# Tuning a helical minibinder against a Vagococcus metallo-endopeptidase

The target was an ImmA/IrrE family metallo-endopeptidase from Vagococcus, possibly a single domain of the full protein.

Target sequence: MNKLESIYNRTKTFNPFLIAEHEGIEYKYVEASLEFEGQTSNVLGKPLIILNSSLIDSPKKFVVMAHEVCHVLLHNGLISYYTLGSLQQSKMEYEANKFTSILLINFFVEHTGDMPDSFQAIKSAFMLEDDYEKFYFDWRDYYSLIFKIQYMKN

The site spanned several strands and their adjoining loops, mixing nonpolar target residues (V30, A32, F36, V43, L44, L48, I50) with polar and charged ones (E26, K28, E31, S33, Q39, S41, K46). The binder, a 77-residue miniprotein, met it mainly through helix 1, with help from helix 2.

Starting binder: MKDEKIIIFLLEALRERIKESSNEDTFDEVIEQLKELRKQITGPKPLKHFKEVLKVFGENYGPEALEKFQEVIKENE

This is the structural model for those sequences.
């Protein structure tokens, strides 16, 4: 059983903003330079997600939010991130990107009612970079099957 | 390193969460987070916000603790 299934069982959604709200994760929009997208910070033991306000009207906000939510739920809000070596930091970023891809495939199905026809469909829906394509083919059929099984049982 | 506006936002979040904290259980963490944020301040705007956090620090922990903390900051500059 993977972490995404556990999150869905608790929240009943793949929408990363609704997941954050159900999990009690505080997030705020901040006006910042355009190269900044999002960040997870720990402030006195409580995680805080910061999103660039430039994303409010962009579907890219779902990619950024999913990535930061993964850091809260899977990486303990990055409490010790900056004391880790670069290998551990790289591993954590790879894990977050992998979870983001899987989450967004399931969110697409939840939102539209259908599997995406191609990587291009999900890329267009969320403004994904091309380097996400490797995760799309690895997880598309696996998570679609799990989601269908769970849906049929209920 | 970090965007100046993000540093300002983190200082304001810290300020509000210090106001909500009740006692010394968070004191050491407040000190460490203030020291870390101070290192990232290079301009007058974030420094003004840092000074506002110090006012709340003094209100929460008293003027003697504030004076000693200010000495610690000077020694590490």
């Amino acid at each position: 059983m993977n972490k995404l299934e556990s999150i869905y069982n608790r929240t009943k959604t793949f929408n990363p903003f609704l997941i954050a709200e159900h999990e009690g994760i505080e997030y705020k929009y901040v006006e910042a330079s355009l190269e900044f997208e999002g960040q997870t910070s720990n402030v006195l033991g409580k995680p805080l997600i910061i999103l660039n306000s430039s994303l409010i009207d962009s579907p890219k906000k779902f990619v950024v939010m999913a990535h930061e939510v993964c850091h809260v739920l899977l990486h303990n809000g990055l409490i010790s991130y900056y004391t880790l070596g670069s290998l551990q930091q790289s591993k954590m970023e790879y894990e977050a990107n992998k979870f983001t891809s899987i989450l967004l495939i399931n969110f697409f199905v939840e939102h539209t009612g259908d599997m995406p026809d191609s990587f291009q469909a999900i890329k267009s829906a969320f403004m994904l970079e091309d380097d996400y394509e490797k995760f799309y083919f690895d997880w598309r059929d696996y998570y679609s099957l799990i989601f269908k099984i769970q849906y049929m049982k209920n | 390193m970090k965007d100046e506006k993000i540093i300002i936002f983190l200082l304001e979040a810290l300020r509000e969460r210090i106001k909500e904290s009740s006692n010394e259980d968070t004191f050491d963490e407040v000190i460490e987070q203030l020291k870390e944020l101070r290192k990232q301040i290079t301009g007058p705007k974030p420094l003004k916000h840092f000074k506002e956090v110090l006012k709340v620090f003094g209100e929460n922990y008293g003027p003697e603790a504030l004076e000693k903390f200010q000495e610690v900051i000077k020694e590490n500059e």

All structures and outcomes here were computed, and no binding measurement backs them.

## Step 1: L14→R

Binder L14, in helix 1, rested against target V43 and L44. Introducing L14→R lowered the predicted affinity, and the starting design was kept. The variant could not be placed reliably, but a charged side chain was probably a poor partner for this nonpolar patch.

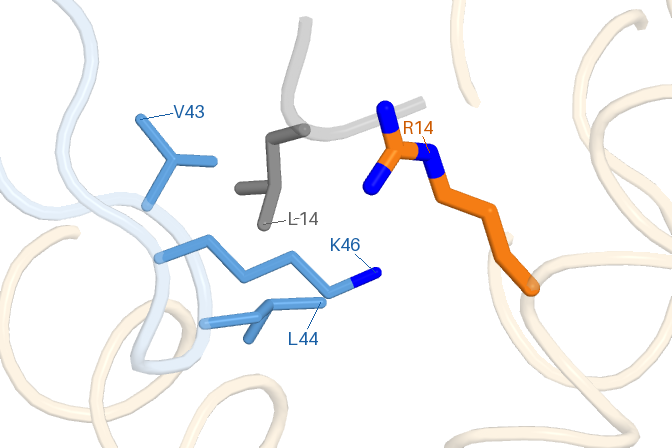
L14→R overlaid on the earlier pose near target V43, L44 and K46, with the old side chain gray, the new one orange and target residues blue. The close-ups each come from a single predicted structure, whose polar contacts are dashed; the text goes by what most predictions agree on, which may be fewer bonds.

## Step 2: I6→M/R17→I/Q33→R

Binder I6 touched target A32 and F36, while Q33 hydrogen-bonded to the target's L44 backbone. Binder R17 formed a salt bridge with target E26 and hydrogen bonds to the backbone of V43 and K46. The binder bearing all three mutations was predicted to underperform the starting design and was dropped. Its binding mode was uncertain. Isoleucine cannot make arginine's polar bonds, a plausible cost, though the other mutations may have contributed.

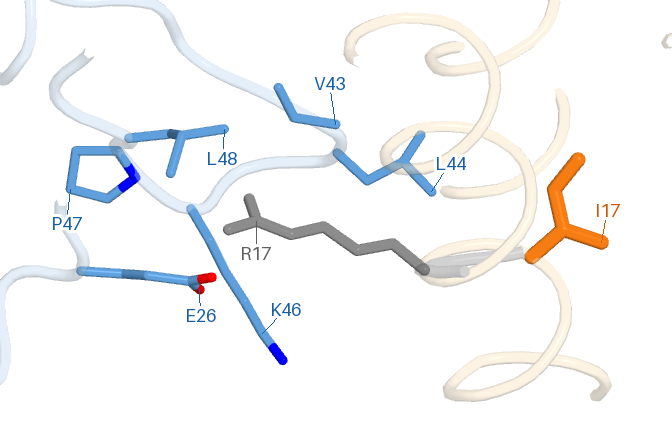
R17→I superimposed on the earlier pose, beside target E26, V43, L44 and K46.

## Step 3: L10→N/L14→I

In helix 1, binder L10 lay against target I50, and L14 against V43 and L44. Grafting L10→N/L14→I onto the starting design loosened its modelled grip, so both leucines stayed. No trustworthy complex emerged. Asparagine may have been too short to find a partner, or the β-branched isoleucine may have fitted poorly.

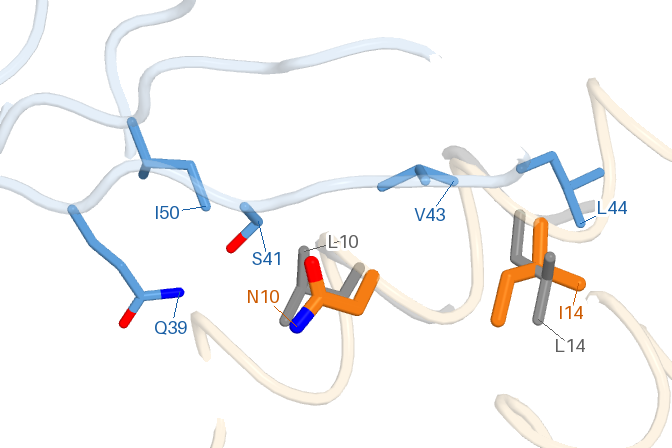
L10→N/L14→I laid onto the earlier pose, with target Q39, S41, V43, L44 and I50.

## Step 4: F9→L

The ring of binder F9 sat on target K28, V30, L48 and I50. Introducing F9→L raised the predicted affinity, making this the best design so far. Leucine kept the contacts with K28, V30 and I50 but gave up L48. The contacts alone did not explain the gain; perhaps the smaller side chain let helix 1 settle more comfortably on the strands.

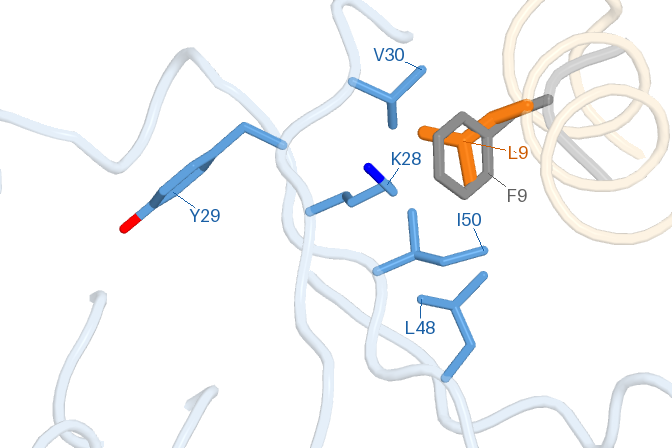
F9→L among target K28, V30, L48 and I50.

## Step 5: L14→V/R17→L

Binder L14 and R17 both leaned on target V43 and L44, and the arginine made its polar bonds despite the nearby positive charge of target K46. The binder bearing L14→V/R17→L fell far below the best design so far in the predictions and was discarded. It had no dependable placement. Any relief from charge repulsion was presumably outweighed by losing the arginine's bonds, shortening residue 14, or both.

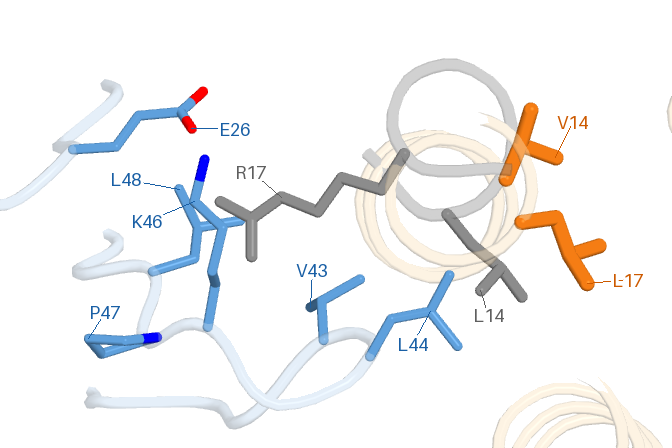
L14→V/R17→L overlaid on the earlier pose, near target E26, V43, L44 and K46.

## Step 6: L10→E/K68→E

Binder L10 contacted target I50, whereas K68, in a binder loop, had no lasting contact with the target. Adding L10→E/K68→E improved the computed grip, and both mutations were carried forward with L9. E10 hydrogen-bonded to target Q39 and S41, while E68 stayed off the interface. Binder D3 lost contacts with target A32 and the S33 backbone, and K5 its packing on E31. The new hydrogen bonds were the likeliest benefit, although neither mutation was tested alone.

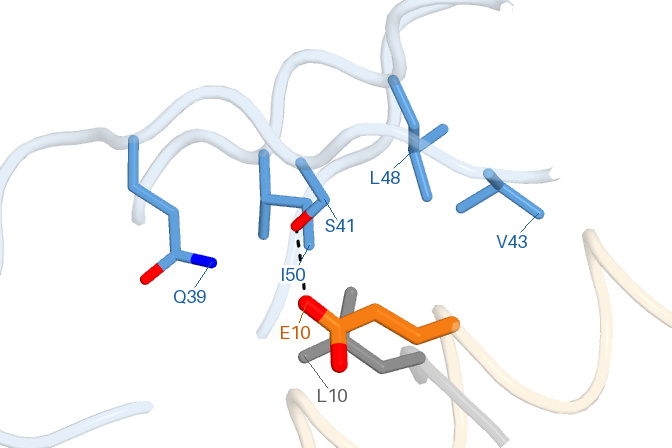
L10→E beside target Q39, S41 and I50.

## Step 7: E29→D

Binder E29, in helix 2, only grazed target L44. Introducing E29→D left the predicted affinity about the same, and it was not adopted. Aspartate made equally slight contact, as one might expect of a conservative change at the rim. A salt bridge appeared between binder K5 and target E31, without evident benefit.

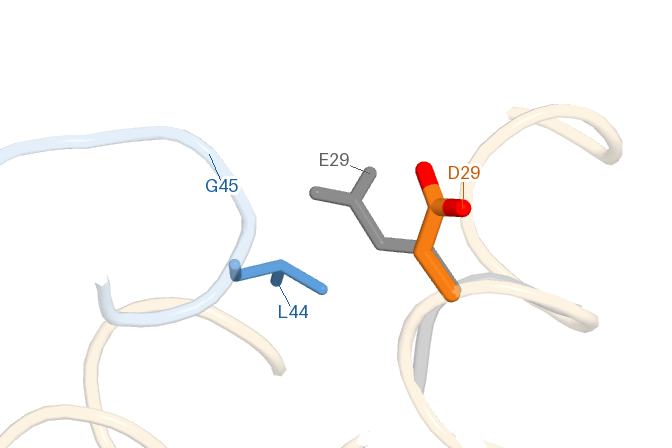
E29→D next to target L44 and G45.

## Step 8: K5→N/A13→V/E29→A

All three binder residues made only glancing contacts: K5 with target V30 and E31, A13 with V43 and L48, and E29 with L44. The binder bearing K5→N/A13→V/E29→A was predicted to outperform the best design so far and replaced it.

N5 hydrogen-bonded to the target's E31 backbone, V13 nestled against target K28, V43 and L48, and A29 remained peripheral. Binder D3 regained its contacts with target A32 and the S33 backbone, and I6 packed against A32. Better filling at position 13 and a better-seated N-terminus may both have helped, but their shares could not be separated.

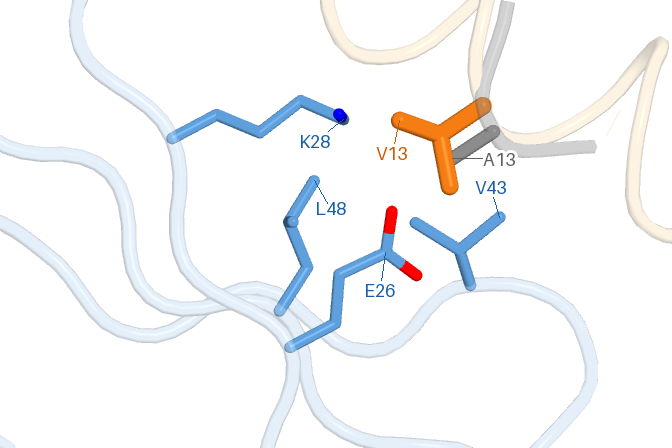
A13→V among target E26, K28, V43 and L48.

## Step 9: I6→T

Binder I6 now lay against target V30, A32 and F36. Grafting I6→T onto the best design so far weakened its predicted hold, so isoleucine stayed. Threonine kept F36 and reached I50 but lost V30 and A32, suggesting that it was too small or too polar to cover this patch.

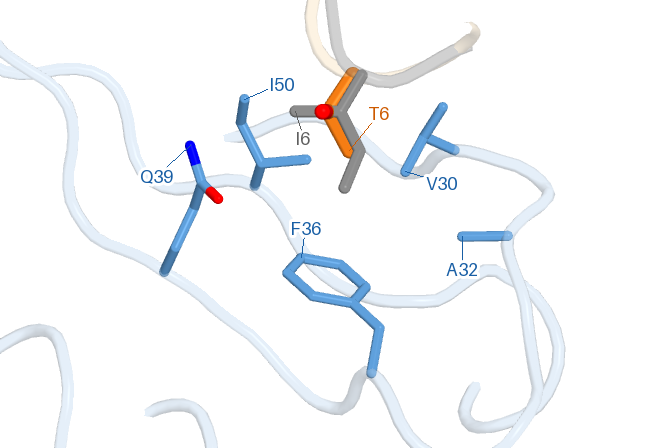
I6→T with target V30, A32, F36 and I50.

## Step 10: E10→V/E75→R

Binder E10 hydrogen-bonded to target Q39 and S41 and touched I50; E75, in a binder loop, had no consistent target partner. Introducing E10→V/E75→R sharply lowered the expected affinity, and the pair was rejected. The variant's position on the target was unresolved. Valine cannot replace glutamate's hydrogen bonds, which probably mattered, though R75 may have shared the blame.

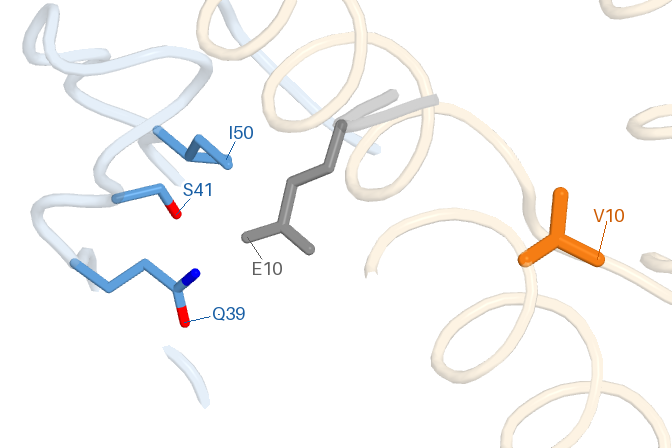
E10→V superimposed on the earlier pose, by target Q39, S41 and I50.

## Step 11: N23→L/E75→R

Neither N23 nor E75, both in binder loops, steadily engaged the target. The binder bearing N23→L/E75→R was predicted to trail the best design so far by a wide margin and was set aside. L23 remained off the interface, but R75 reached target S41. Binder E10 lost its packing on S41, V13 on target V43, and binder V30 on target L44, while binder E16 approached the like-charged target E26. The arginine may have competed for S41 and shifted the binder, though an effect of L23 could not be excluded.

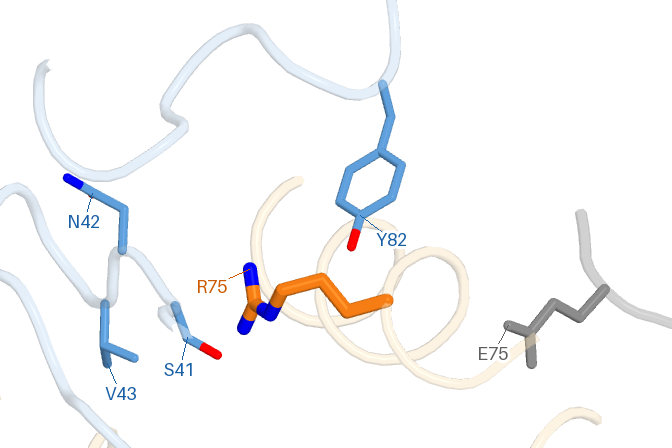
E75→R near target S41, N42, V43 and Y82, with the old binder laid onto the new pose.

## Step 12: I6→L/E10→H

Binder I6 covered target V30, A32 and F36, and E10 bonded to target Q39 and S41. Adding I6→L/E10→H loosened the modelled grip, and neither was kept. L6 traded target A32 for I50, while H10 touched target V43 and made none of the glutamate's hydrogen bonds. Either loss could have accounted for the decline.

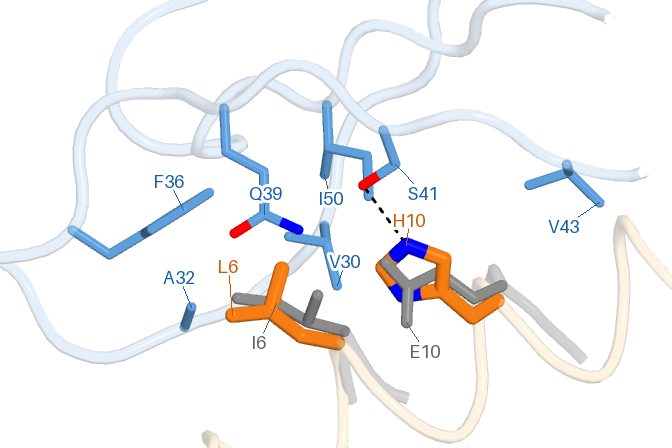
I6→L/E10→H with target A32, F36, Q39, S41, V43 and I50.

## Step 13: L9→H/R17→Y

Binder L9 rested on target K28 and I50. R17 paired with target E26 and bonded to the backbone of V43, K46 and P47. Introducing L9→H/R17→Y greatly reduced the predicted affinity, leaving the best design so far unchanged. Without a reliable structure, one could only infer that a polar ring at position 9 and the loss of arginine together disrupted the fit.

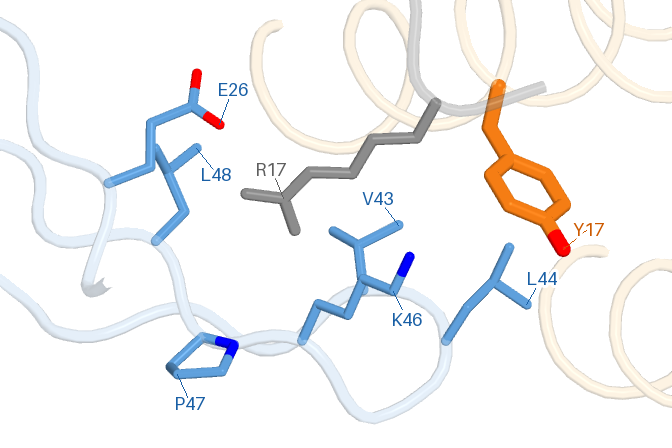
R17→Y near target E26, V43, K46 and P47.

## Step 14: R17→Y

Here binder R17, with its salt bridge and backbone bonds, was mutated alone. The binder bearing R17→Y underperformed the best design so far in the predictions, so arginine remained. Tyrosine hydrogen-bonded to target E26 and lay against V43, L44 and K46, which apparently did not make up for the missing charge and backbone bonds. The milder loss than in step 13 suggested that H9 had carried its own penalty.

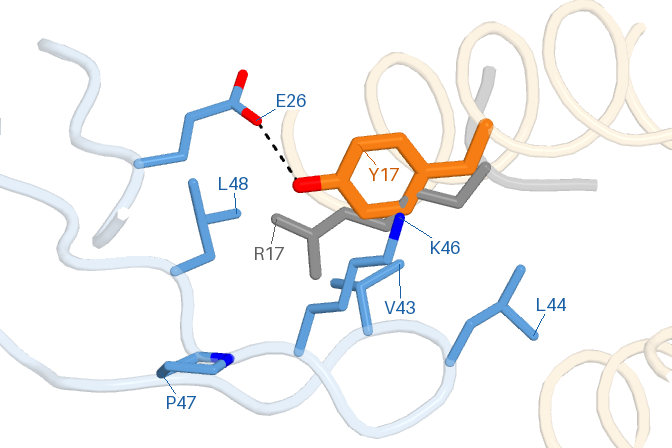
R17→Y beside target E26, V43, L44 and K46.

## Step 15: I6→V/L14→F/E75→R

Binder I6 touched target V30, A32 and F36, L14 touched V43 and L44, and E75 made no persistent contact. Grafting on these three mutations weakened the computed grip, and they were dropped. V6 retained only target F36, F14 kept leucine's partners, and R75 did not engage. Reduced coverage at position 6 was the most visible candidate, though it was not isolated.

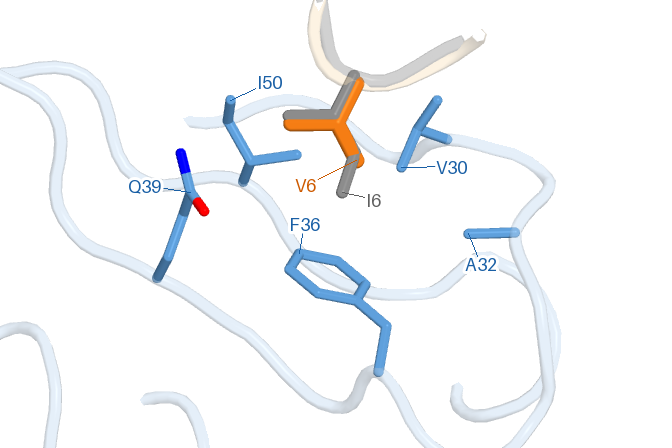
I6→V with target V30, A32 and F36.

## Step 16: D3→N/L14→F/E75→R

Binder D3, in the loop before helix 1, touched target A32 and bonded to the S33 backbone; L14 lay on target V43 and L44, and E75 was unengaged. Introducing D3→N/L14→F/E75→R lowered the predicted affinity steeply, and the variant was rejected. N3 let go of the target, F14 kept the same partners, and R75 contacted target S41 and bonded to the N42 backbone.

As in step 11, binder E10 lost its packing on S41 and E16 neared target E26; binder I6 also left A32. That recurrence suggested an unfavorable shift when R75 engaged, perhaps compounded by the released N-terminus.

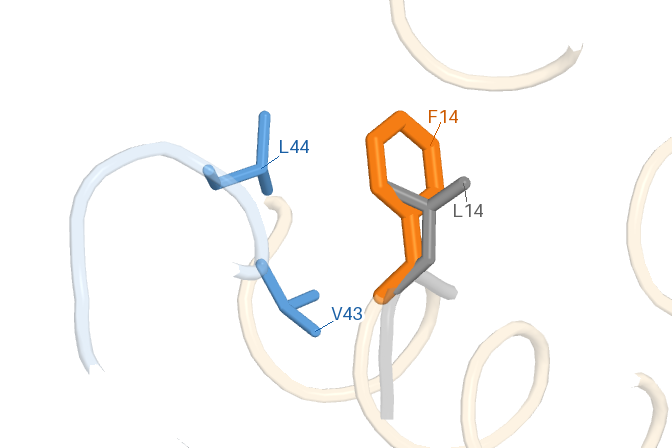
L14→F against target V43 and L44.

## The resulting design

The best design overall came from step 8 and carried K5→N/F9→L/L10→E/A13→V/E29→A/K68→E. It was predicted to bind far better than the starting design, with a confidently modelled interface.

Final binder: MKDENIIILELEVLRERIKESSNEDTFDAVIEQLKELRKQITGPKPLKHFKEVLKVFGENYGPEALEEFQEVIKENE

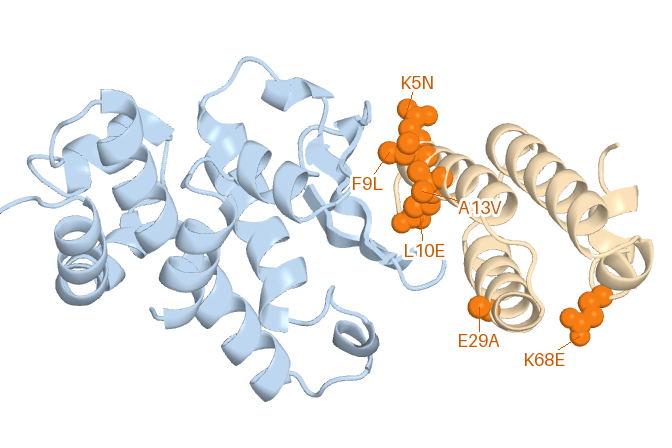
The final complex, with the target pale blue, the binder pale orange and side chains that differ from the start as orange spheres.

## What this target wants from a binder

The predictions favored an aliphatic face on binder helix 1: isoleucine at 6 for target V30, A32 and F36, leucine rather than phenylalanine at 9 for K28 and I50, valine at 13 for K28, V43 and L48, and leucine at 14 for V43 and L44.

They also favored well-placed polar partners: arginine at 17 for target E26 and the nearby backbone, glutamate at 10 for Q39 and S41, and binder D3 and N5 for the backbone of target S33 and E31. From helix 2, binder V30 and Q33 supported the region around target L44. N5, E10 and V13 arrived alongside other mutations, so their individual value was less certain.

The predictions argued against replacing R17, shrinking residue 6 or putting arginine at 14. Every variant carrying R75 also fared worse, although that mutation was never tested alone.